Student: How does a helical binder grip a patch of strands and loops made largely of glycines, small hydrophobic side chains and exposed backbone, with a few charges among them? That is the problem posed by this bacterial Cupin 2 conserved barrel domain protein.

The target sequence: MFFFERDLKSVKLDATSERTIKAYGGNLMASEMHFAPGGVGALHSHPHEQIVYVLEGEADFTLGNETRRISRGDSIYVAPNVIHGVVAVTEFKALDVFSPQRQDFLSSK

The starting minibinder, 76 residues long: GLSPEELEELELARKVRKSLKENLEFAKEELKGDDDPEFIEMVKEKEAATKGNGTAQEYARYSAELPIYVHRALNQ

Computed backbone of the complex, before any changes:
């Protein structure tokens, strides 16, 4: 199934962040996060496994008890139920891949 | 004289403080007309914090709380 960028819709989460579901099917979902500088992705956890791949910019990413600066090309594996969050240092974009799909993202509109 | 690391930390704190101010305005607009004392006090507390010399982590915590409150208030 093709997912063309021109057909995708962003959801504004607050004044400084938005989410765009990029693709989904079977046990996988890819979602793009976009933060303005200083934007915050709150610390949280979920049972889904997650890969974060940095597309643009820099952020401080918290994974469990560790916080590291990440930038374009860096990747993170988030195991089930591990607390994680992010603070954008610059304008920041990342691709989040989840398994299983975040069904809550599909019902939010 | 601040070190490069100290300057970077101050600059990040400024950015996160600005984000918090924008999110306070976003929350007030989403809940326009809300006279709930809890909401009024929460906003007042966070606005007062933006006038100080807080850390990026402190401002990030305040920023993270606003979307949770707004969602709960709108969906009661």
């Amino acid at each position: 199934m093709f997912f063309f960028e021109r057909d995708l819709k962003s959801v504004k989460l607050d004044a400084t962040s938005e989410r765009t579901i990029k693709a989904y099917g079977g046990n996988l979902m890819a979602s793009e996060m976009h933060f303005a500088p200083g934007g915050v992705g709150a610390l949280h956890s979920h049972p889904h496994e997650q890969i974060v791949y940095v597309l643009e910019g820099e952020a401080d990413f918290t994974l469990g008890n560790e916080t590291r600066r990440i930038s374009r090309g860096d990747s993170i594996y988030v195991a089930p139920n591990v607390i994680h969050g992010v603070v954008a240092v610059t304008e920041f974009k990342a691709l989040d891949v989840f398994s299983p799909q975040r069904q809550d993202f599909l019902s939010s509109k | 004289g601040l070190s490069p690391e100290e300057l970077e930390e101050l600059e990040l704190a400024r950015k996160v403080r600005k984000s918090l101010k924008e999110n306070l305005e976003f929350a007030k607009e989403e809940l326009k007309g809300d006279d709930d004392p809890e909401f009024i006090e929460m906003v007042k507390e966070k606005e007062a914090a933006t006038k100080g010399n807080g850390t990026a982590q402190e401002y990030a915590r305040y920023s993270a709380e606003l979307p949770i409150y707004v969602h709960r208030a709108l969906n009661q």

Tutor: Binder helix 1 runs past the target's Val89, Pro37, Gly38 and residues 14 to 16, and its Glu8 forms a salt bridge with target Arg69. Helix 3 meets target Val40, Ala42 and Asp14. All structures and binding effects here are computed predictions, not experimental findings.

Student: Starting with that as the working design, does Leu10Gln + Val16Met strengthen or weaken the complex?

Tutor: It is predicted to weaken it greatly, leaving no reliable pose. Binder Leu10 has no steady contact, but Val16 rests on target Gly38. Glycine lets a helix come close, so methionine may be too long, though the pairing leaves the cause open.

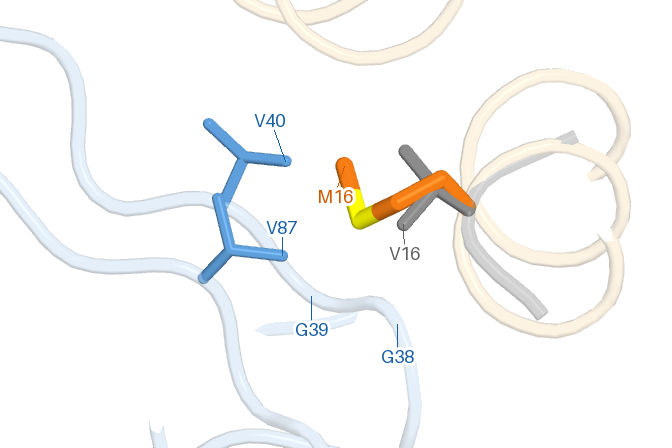
Val16Met laid onto the earlier pose near target Gly38 and Val40, with the old side chain gray, the new one orange and target residues blue. Here and below, any dashes link polar atoms that lie close in one sampled model; some don't hold up in repeat predictions, and the text doesn't count them.

Student: Does Leu12Val + Ser63Trp weaken or strengthen binding?

Tutor: It weakens predicted binding sharply, and no convincing complex forms. Binder Leu12 normally touches target Val89, and Ser63 touches target Val40. Valine may fall short at the first spot, or tryptophan may overfill the second.

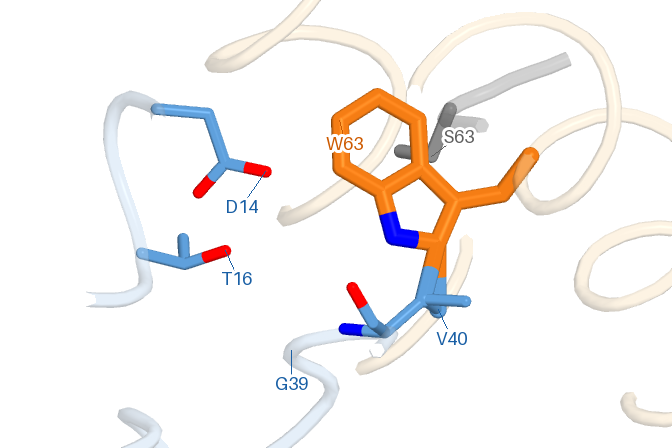
Ser63Trp beside target Asp14, Thr16, Gly39 and Val40.

Student: Should Ala60Asn be considered a downgrade?

Tutor: Yes, a predicted downgrade. Alanine sits against target Val40, whereas asparagine only grazes it and its neighbours. Binder Ser19 and Ala64 also lose their packing on target Gly38 and Ala42. A larger, polar group seems ill suited to this hydrophobic spot.

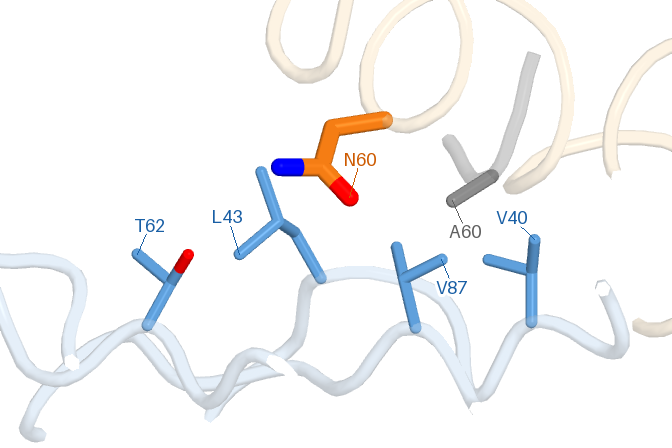
Ala60Asn near target Val40, Leu43 and Val87, with the old binder laid onto the new pose.

Student: Would Asn23His + Ala60Leu disrupt binding?

Tutor: Yes, severely, with no dependable pose predicted. Binder Asn23 lies against target Asp14 and hydrogen-bonds to the backbone of target Ala15. Histidine may not reproduce that geometry, and leucine may crowd target Val40.

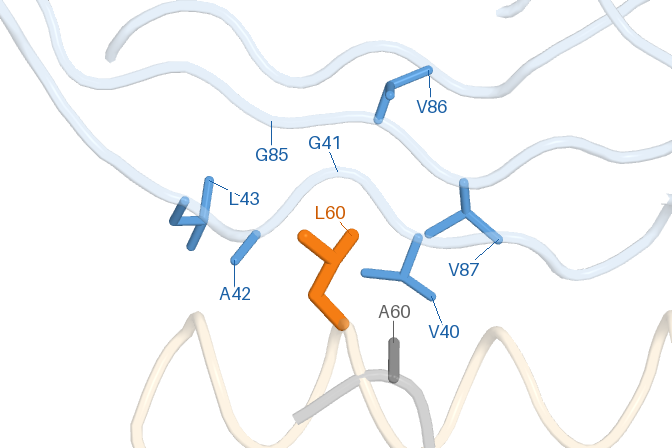
Ala60Leu among target Val40, Ala42, Leu43 and Val87.

Student: Does Ala64Ser compromise binding?

Tutor: No, it's a predicted improvement, and it enters the working design. Serine keeps alanine's contact with target Ala42, while binder Asn23 gains packing on target Ala15. The hydroxyl shows no new hydrogen bond to the target, so the contacts explain little of the gain.

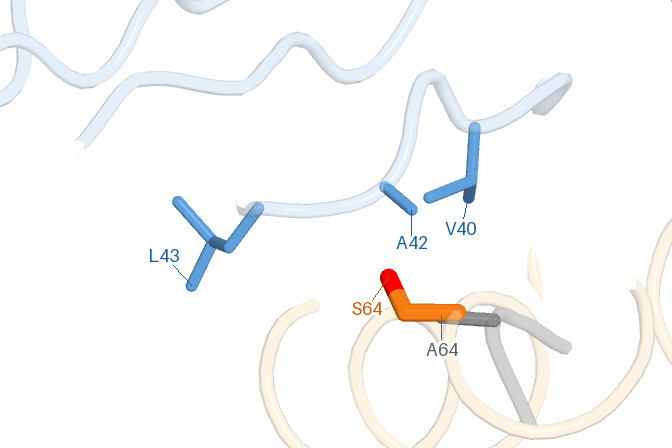
Ala64Ser beside target Val40, Ala42 and Leu43.

Student: Does Glu22Leu + Ala60Glu strengthen or weaken the complex?

Tutor: It weakens the modelled complex drastically, and the binder's placement becomes uncertain. Its Glu22 only brushes target Ala15 and Thr16. The likelier trouble is a long, charged glutamate replacing alanine against target Val40, where shedding water would be costly.

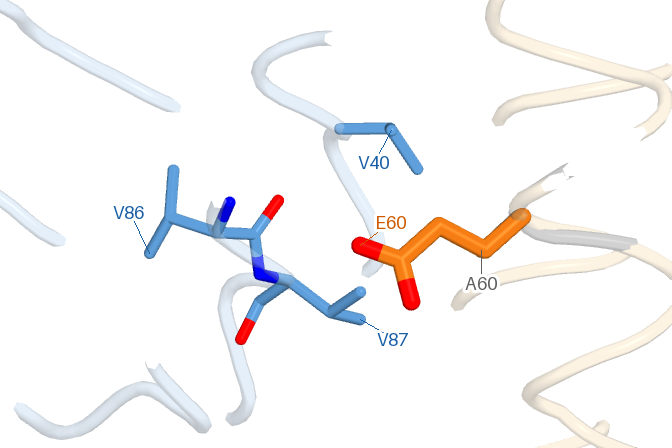
Ala60Glu laid onto the earlier pose near target Val40, Val86 and Val87.

Student: Does Lys15Thr + Ser19Asn weaken or strengthen binding?

Tutor: Predicted binding is much weaker. Binder Lys15 lies on target Pro37 and bonds to the target backbone at Val89, while threonine hardly reaches the surface. Asn19 still finds target backbone but loses serine's hydrogen bond to target Thr16. The pose shifts, and binder Asn23 lets go of target Asp14 and Ala15.

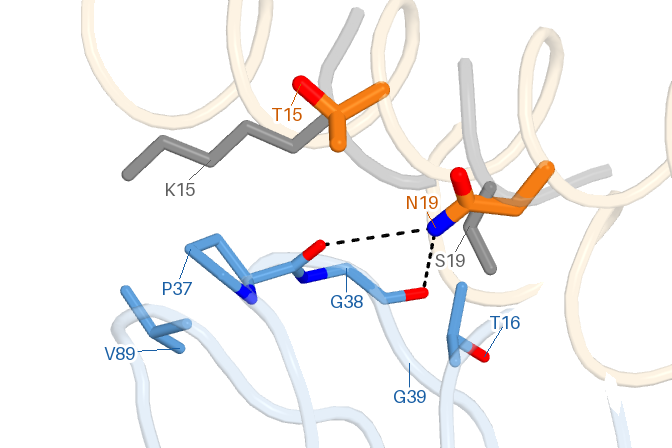
Lys15Thr + Ser19Asn near target Thr16, Pro37, Gly38 and Val89.

Student: Is Leu12Ala + Ser64Val a downgrade?

Tutor: Yes, a large one in the predictions, with no trustworthy pose. Alanine probably gives up leucine's reach to target Val89, while branched valine suits helices poorly and may crowd target Ala42. Either could be responsible.

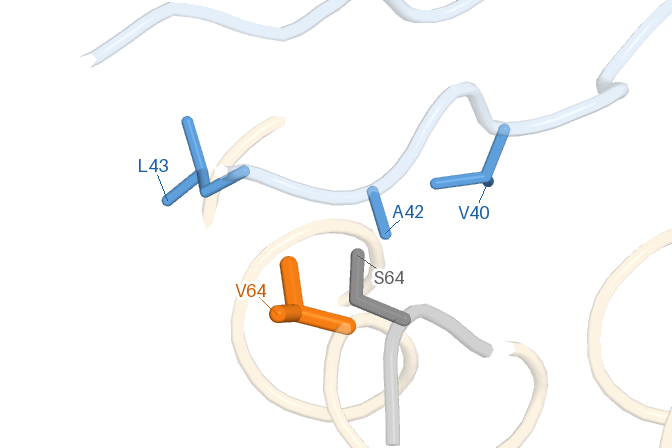
Ser64Val beside target Val40, Ala42 and Leu43.

Student: Would Phe26Trp + Ala48Glu disrupt binding?

Tutor: No, it enhances predicted binding, and both changes are kept. Phenylalanine covers target Lys12, Asp14 and Ala15; tryptophan covers target Leu13, Asp14 and Ala15. Binder Asn23 switches a hydrogen bond from target Thr16 to Asp14, and some packing elsewhere is lost. Binder position 48, on helix 2, has no steady contact either way, so the broader ring is the plausible contributor, though this step doesn't isolate it.

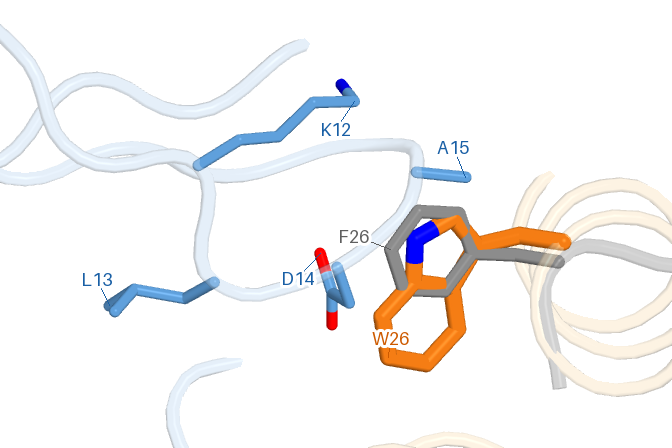
Phe26Trp with target Lys12, Leu13, Asp14 and Ala15.

Student: Does Val16Gln + Ile68Tyr compromise binding?

Tutor: Yes, heavily, and the prediction settles on no clear pose. Glutamine puts a longer, polar chain where valine meets target Gly38. Binder Ile68 only skims target Ala42, but there may still be too little room for tyrosine.

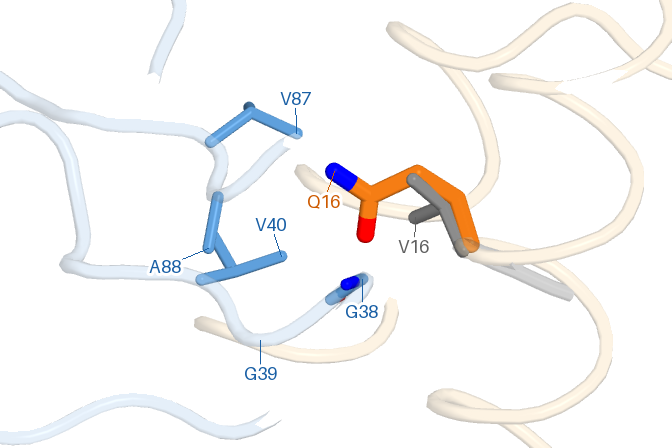
Val16Gln laid onto the earlier pose near target Gly38, Val40 and Val87.

Student: Does Pro67Gln strengthen or weaken the complex?

Tutor: It is predicted to do neither, so proline stays. Proline rests on target Asp14, while glutamine hydrogen-bonds to that residue and to the backbone of target Val40. Those bonds may merely repay the cost of taking polar groups out of water.

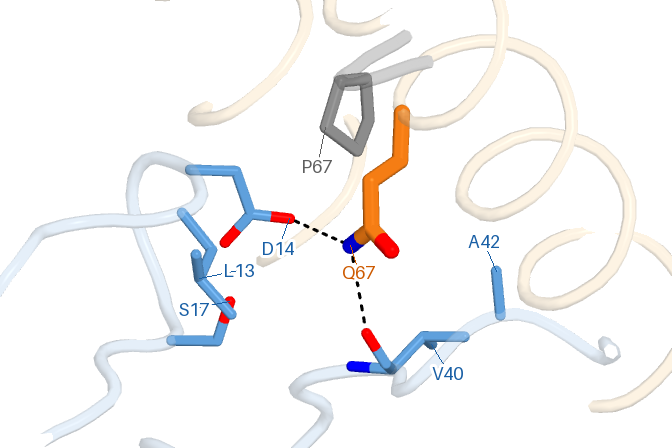
Pro67Gln near target Asp14, Val40 and Ala42.

Student: Does Tyr62Leu + Pro67Phe weaken or strengthen binding?

Tutor: It strengthens predicted binding, and both join the working design. Phenylalanine keeps the contact with target Asp14 and extends to target Val40 and Ala42, good partners for a nonpolar ring. Replacing proline may also steady helix 3, although glutamine brings no net gain there. Binder position 62 has no steady target contact before or after, but could contribute indirectly.

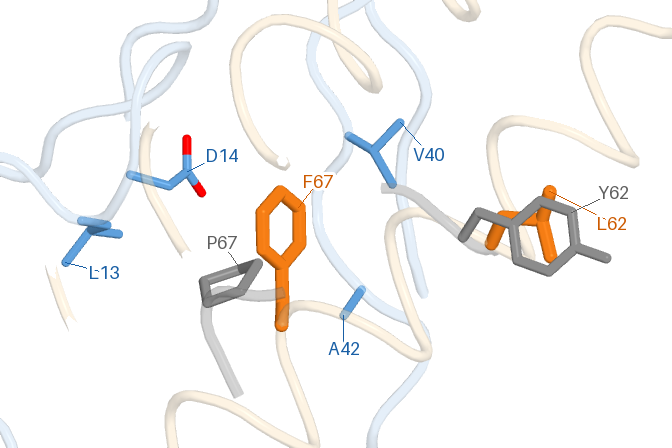
Tyr62Leu + Pro67Phe, with target Leu13, Asp14, Val40 and Ala42.

Student: Should Ala60Ser + Ser64Ala count as a downgrade?

Tutor: Yes, a steep predicted downgrade, without a credible pose. It undoes the earlier gain beside target Ala42 and brings a hydroxyl to the hydrophobic target Val40. Since the starting design docks with Ala64, I suspect Ser60, though the surrounding binder has changed too.

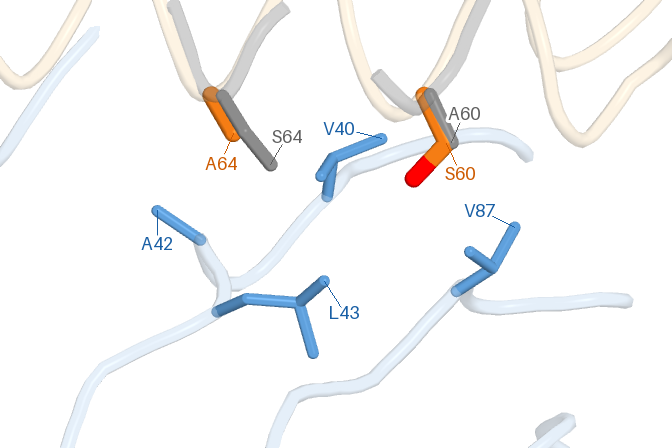
Ala60Ser + Ser64Ala laid onto the earlier pose near target Val40, Ala42, Leu43 and Val87.

Student: Would Val16His + Phe67Ile disrupt binding?

Tutor: Yes, predicted binding falls a long way. Histidine touches more than valine does and bonds to the target backbone at Gly38 and Val89, but isoleucine retains only target Val40. The pose shifts, breaking binder Glu8's salt bridge and Lys15's backbone bond. New local contacts can evidently come at the expense of others.

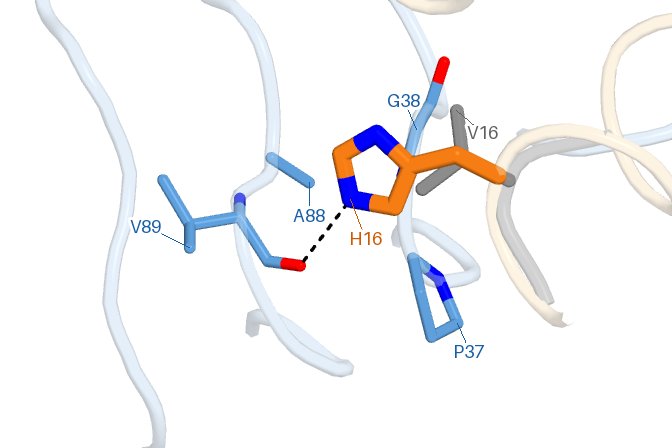
Val16His near target Pro37, Gly38 and Val89, with the old binder laid onto the new pose.

Student: Does Trp26Glu compromise binding?

Tutor: Yes, the predicted loss is large. Tryptophan lies over target Asp14 and Ala15, whereas glutamate makes no lasting contact, and the binder docks differently. This single change suggests that the ring anchors the pose; repulsion from target Asp14 may add to the damage.

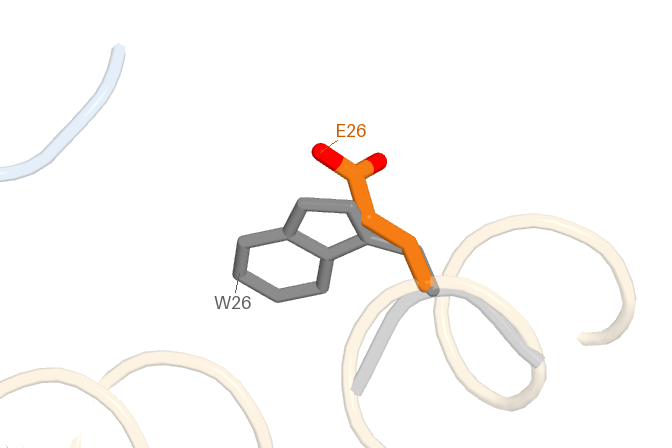
Trp26Glu, with the old binder laid onto the new pose and no target residue near enough to draw.

Student: Does Lys15Arg + Trp26Phe strengthen or weaken the complex?

Tutor: Neither, by prediction, so the working design stands. Arginine preserves lysine's contacts with target Pro37 and Val89, and phenylalanine covers target Leu13, Asp14 and Ala15. Both keep the character of the residue they replace, though opposing effects could be cancelling.

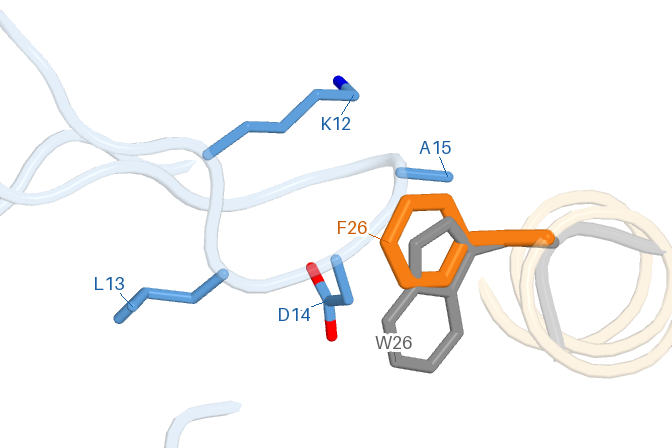
Trp26Phe with target Lys12, Leu13, Asp14 and Ala15.

Student: Does Trp26Glu + Phe67Gln weaken or strengthen binding?

Tutor: It weakens computed binding greatly, and the binder adopts another pose. Both rings beside target Asp14 are gone: Glu26 finds no steady partner, and Gln67 just grazes target Val40 and Leu43. Trp26Glu is very damaging alone, so glutamine's share is unclear.

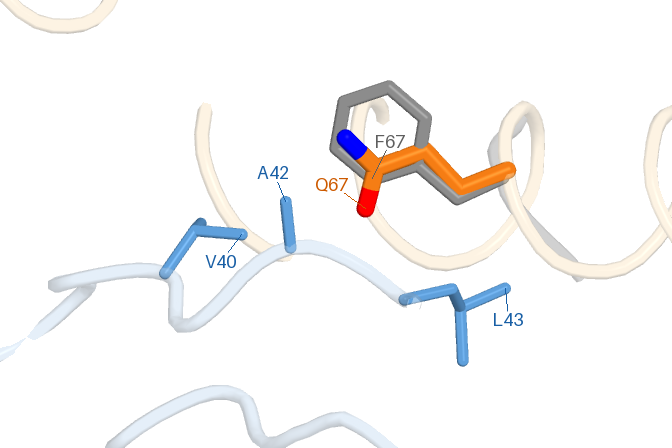
Phe67Gln near target Val40, Ala42 and Leu43, with the old binder laid onto the new pose.

Student: Is Trp26Pro + Ile68Phe a downgrade?

Tutor: Yes, a major predicted downgrade. Proline loses the ring's contacts with target Asp14 and Ala15 and may distort helix 1. Binder Ile68 only brushes target Leu43; Phe68 meets target Asn65, but in a different binding arrangement.

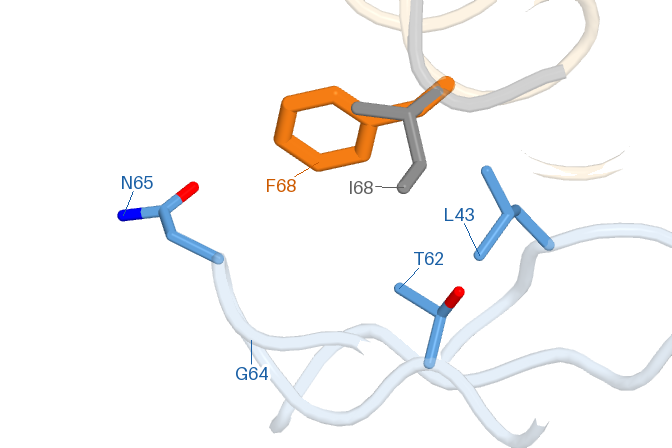
Ile68Phe near target Leu43 and Asn65, with the old binder laid onto the new pose.

Student: Would Lys15Thr + Val16Ile disrupt binding?

Tutor: Yes, binding is expected to suffer badly. Threonine still touches target Pro37 but loses the backbone bond to target Val89. Isoleucine contacts target Val87 instead of Gly38, and binder Ala60 leaves target Val40. Even one extra carbon may disturb the fit, though Lys15Thr could equally explain the loss.

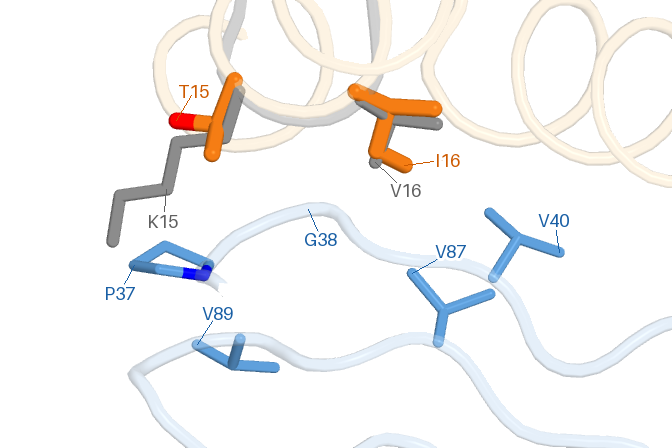
Lys15Thr + Val16Ile near target Pro37, Gly38, Val40, Val87 and Val89.

Student: Which design comes out best overall?

Tutor: The one carrying Phe26Trp + Ala48Glu + Tyr62Leu + Ala64Ser + Pro67Phe. It is predicted to bind far better than the start, with a confidently modelled interface.

Its sequence: GLSPEELEELELARKVRKSLKENLEWAKEELKGDDDPEFIEMVKEKEEATKGNGTAQEYARLSSELFIYVHRALNQ

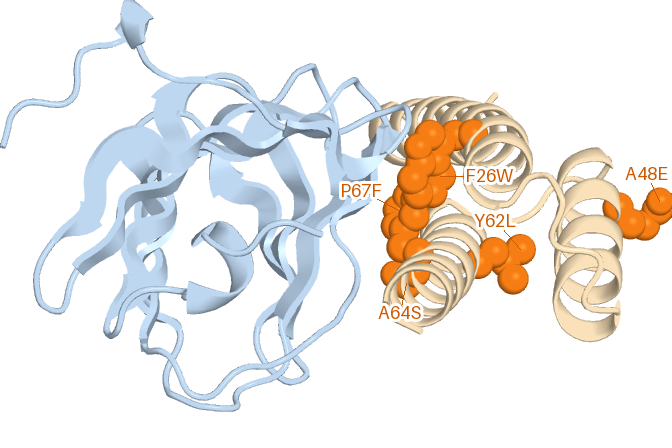
The final complex, with the target pale blue, the binder pale orange and side chains that differ from the start as orange spheres.

Student: So what does this target want from a binder?

Tutor: The predictions favor aromatic rings at binder positions 26 and 67: tryptophan or phenylalanine over target Asp14 and Ala15, and phenylalanine spanning target Asp14, Val40 and Ala42. Elsewhere they favor compact binder residues, with Val16 on target Gly38, Ala60 and Ser63 on target Val40, and Ser64 on target Ala42.

Along helix 1, the favored design keeps Glu8 paired with target Arg69, Leu12 on target Val89, a long basic residue at 15, and Ser19 and Asn23 bonding to target backbone. Many of these preferences rest on paired changes, and Glu8 is never varied, so the clearest evidence concerns binder positions 26, 60 and 64. The predictions argue against losing the ring at 26, shortening 12 or 15, enlarging 16, or putting anything bulkier or more polar than alanine at 60.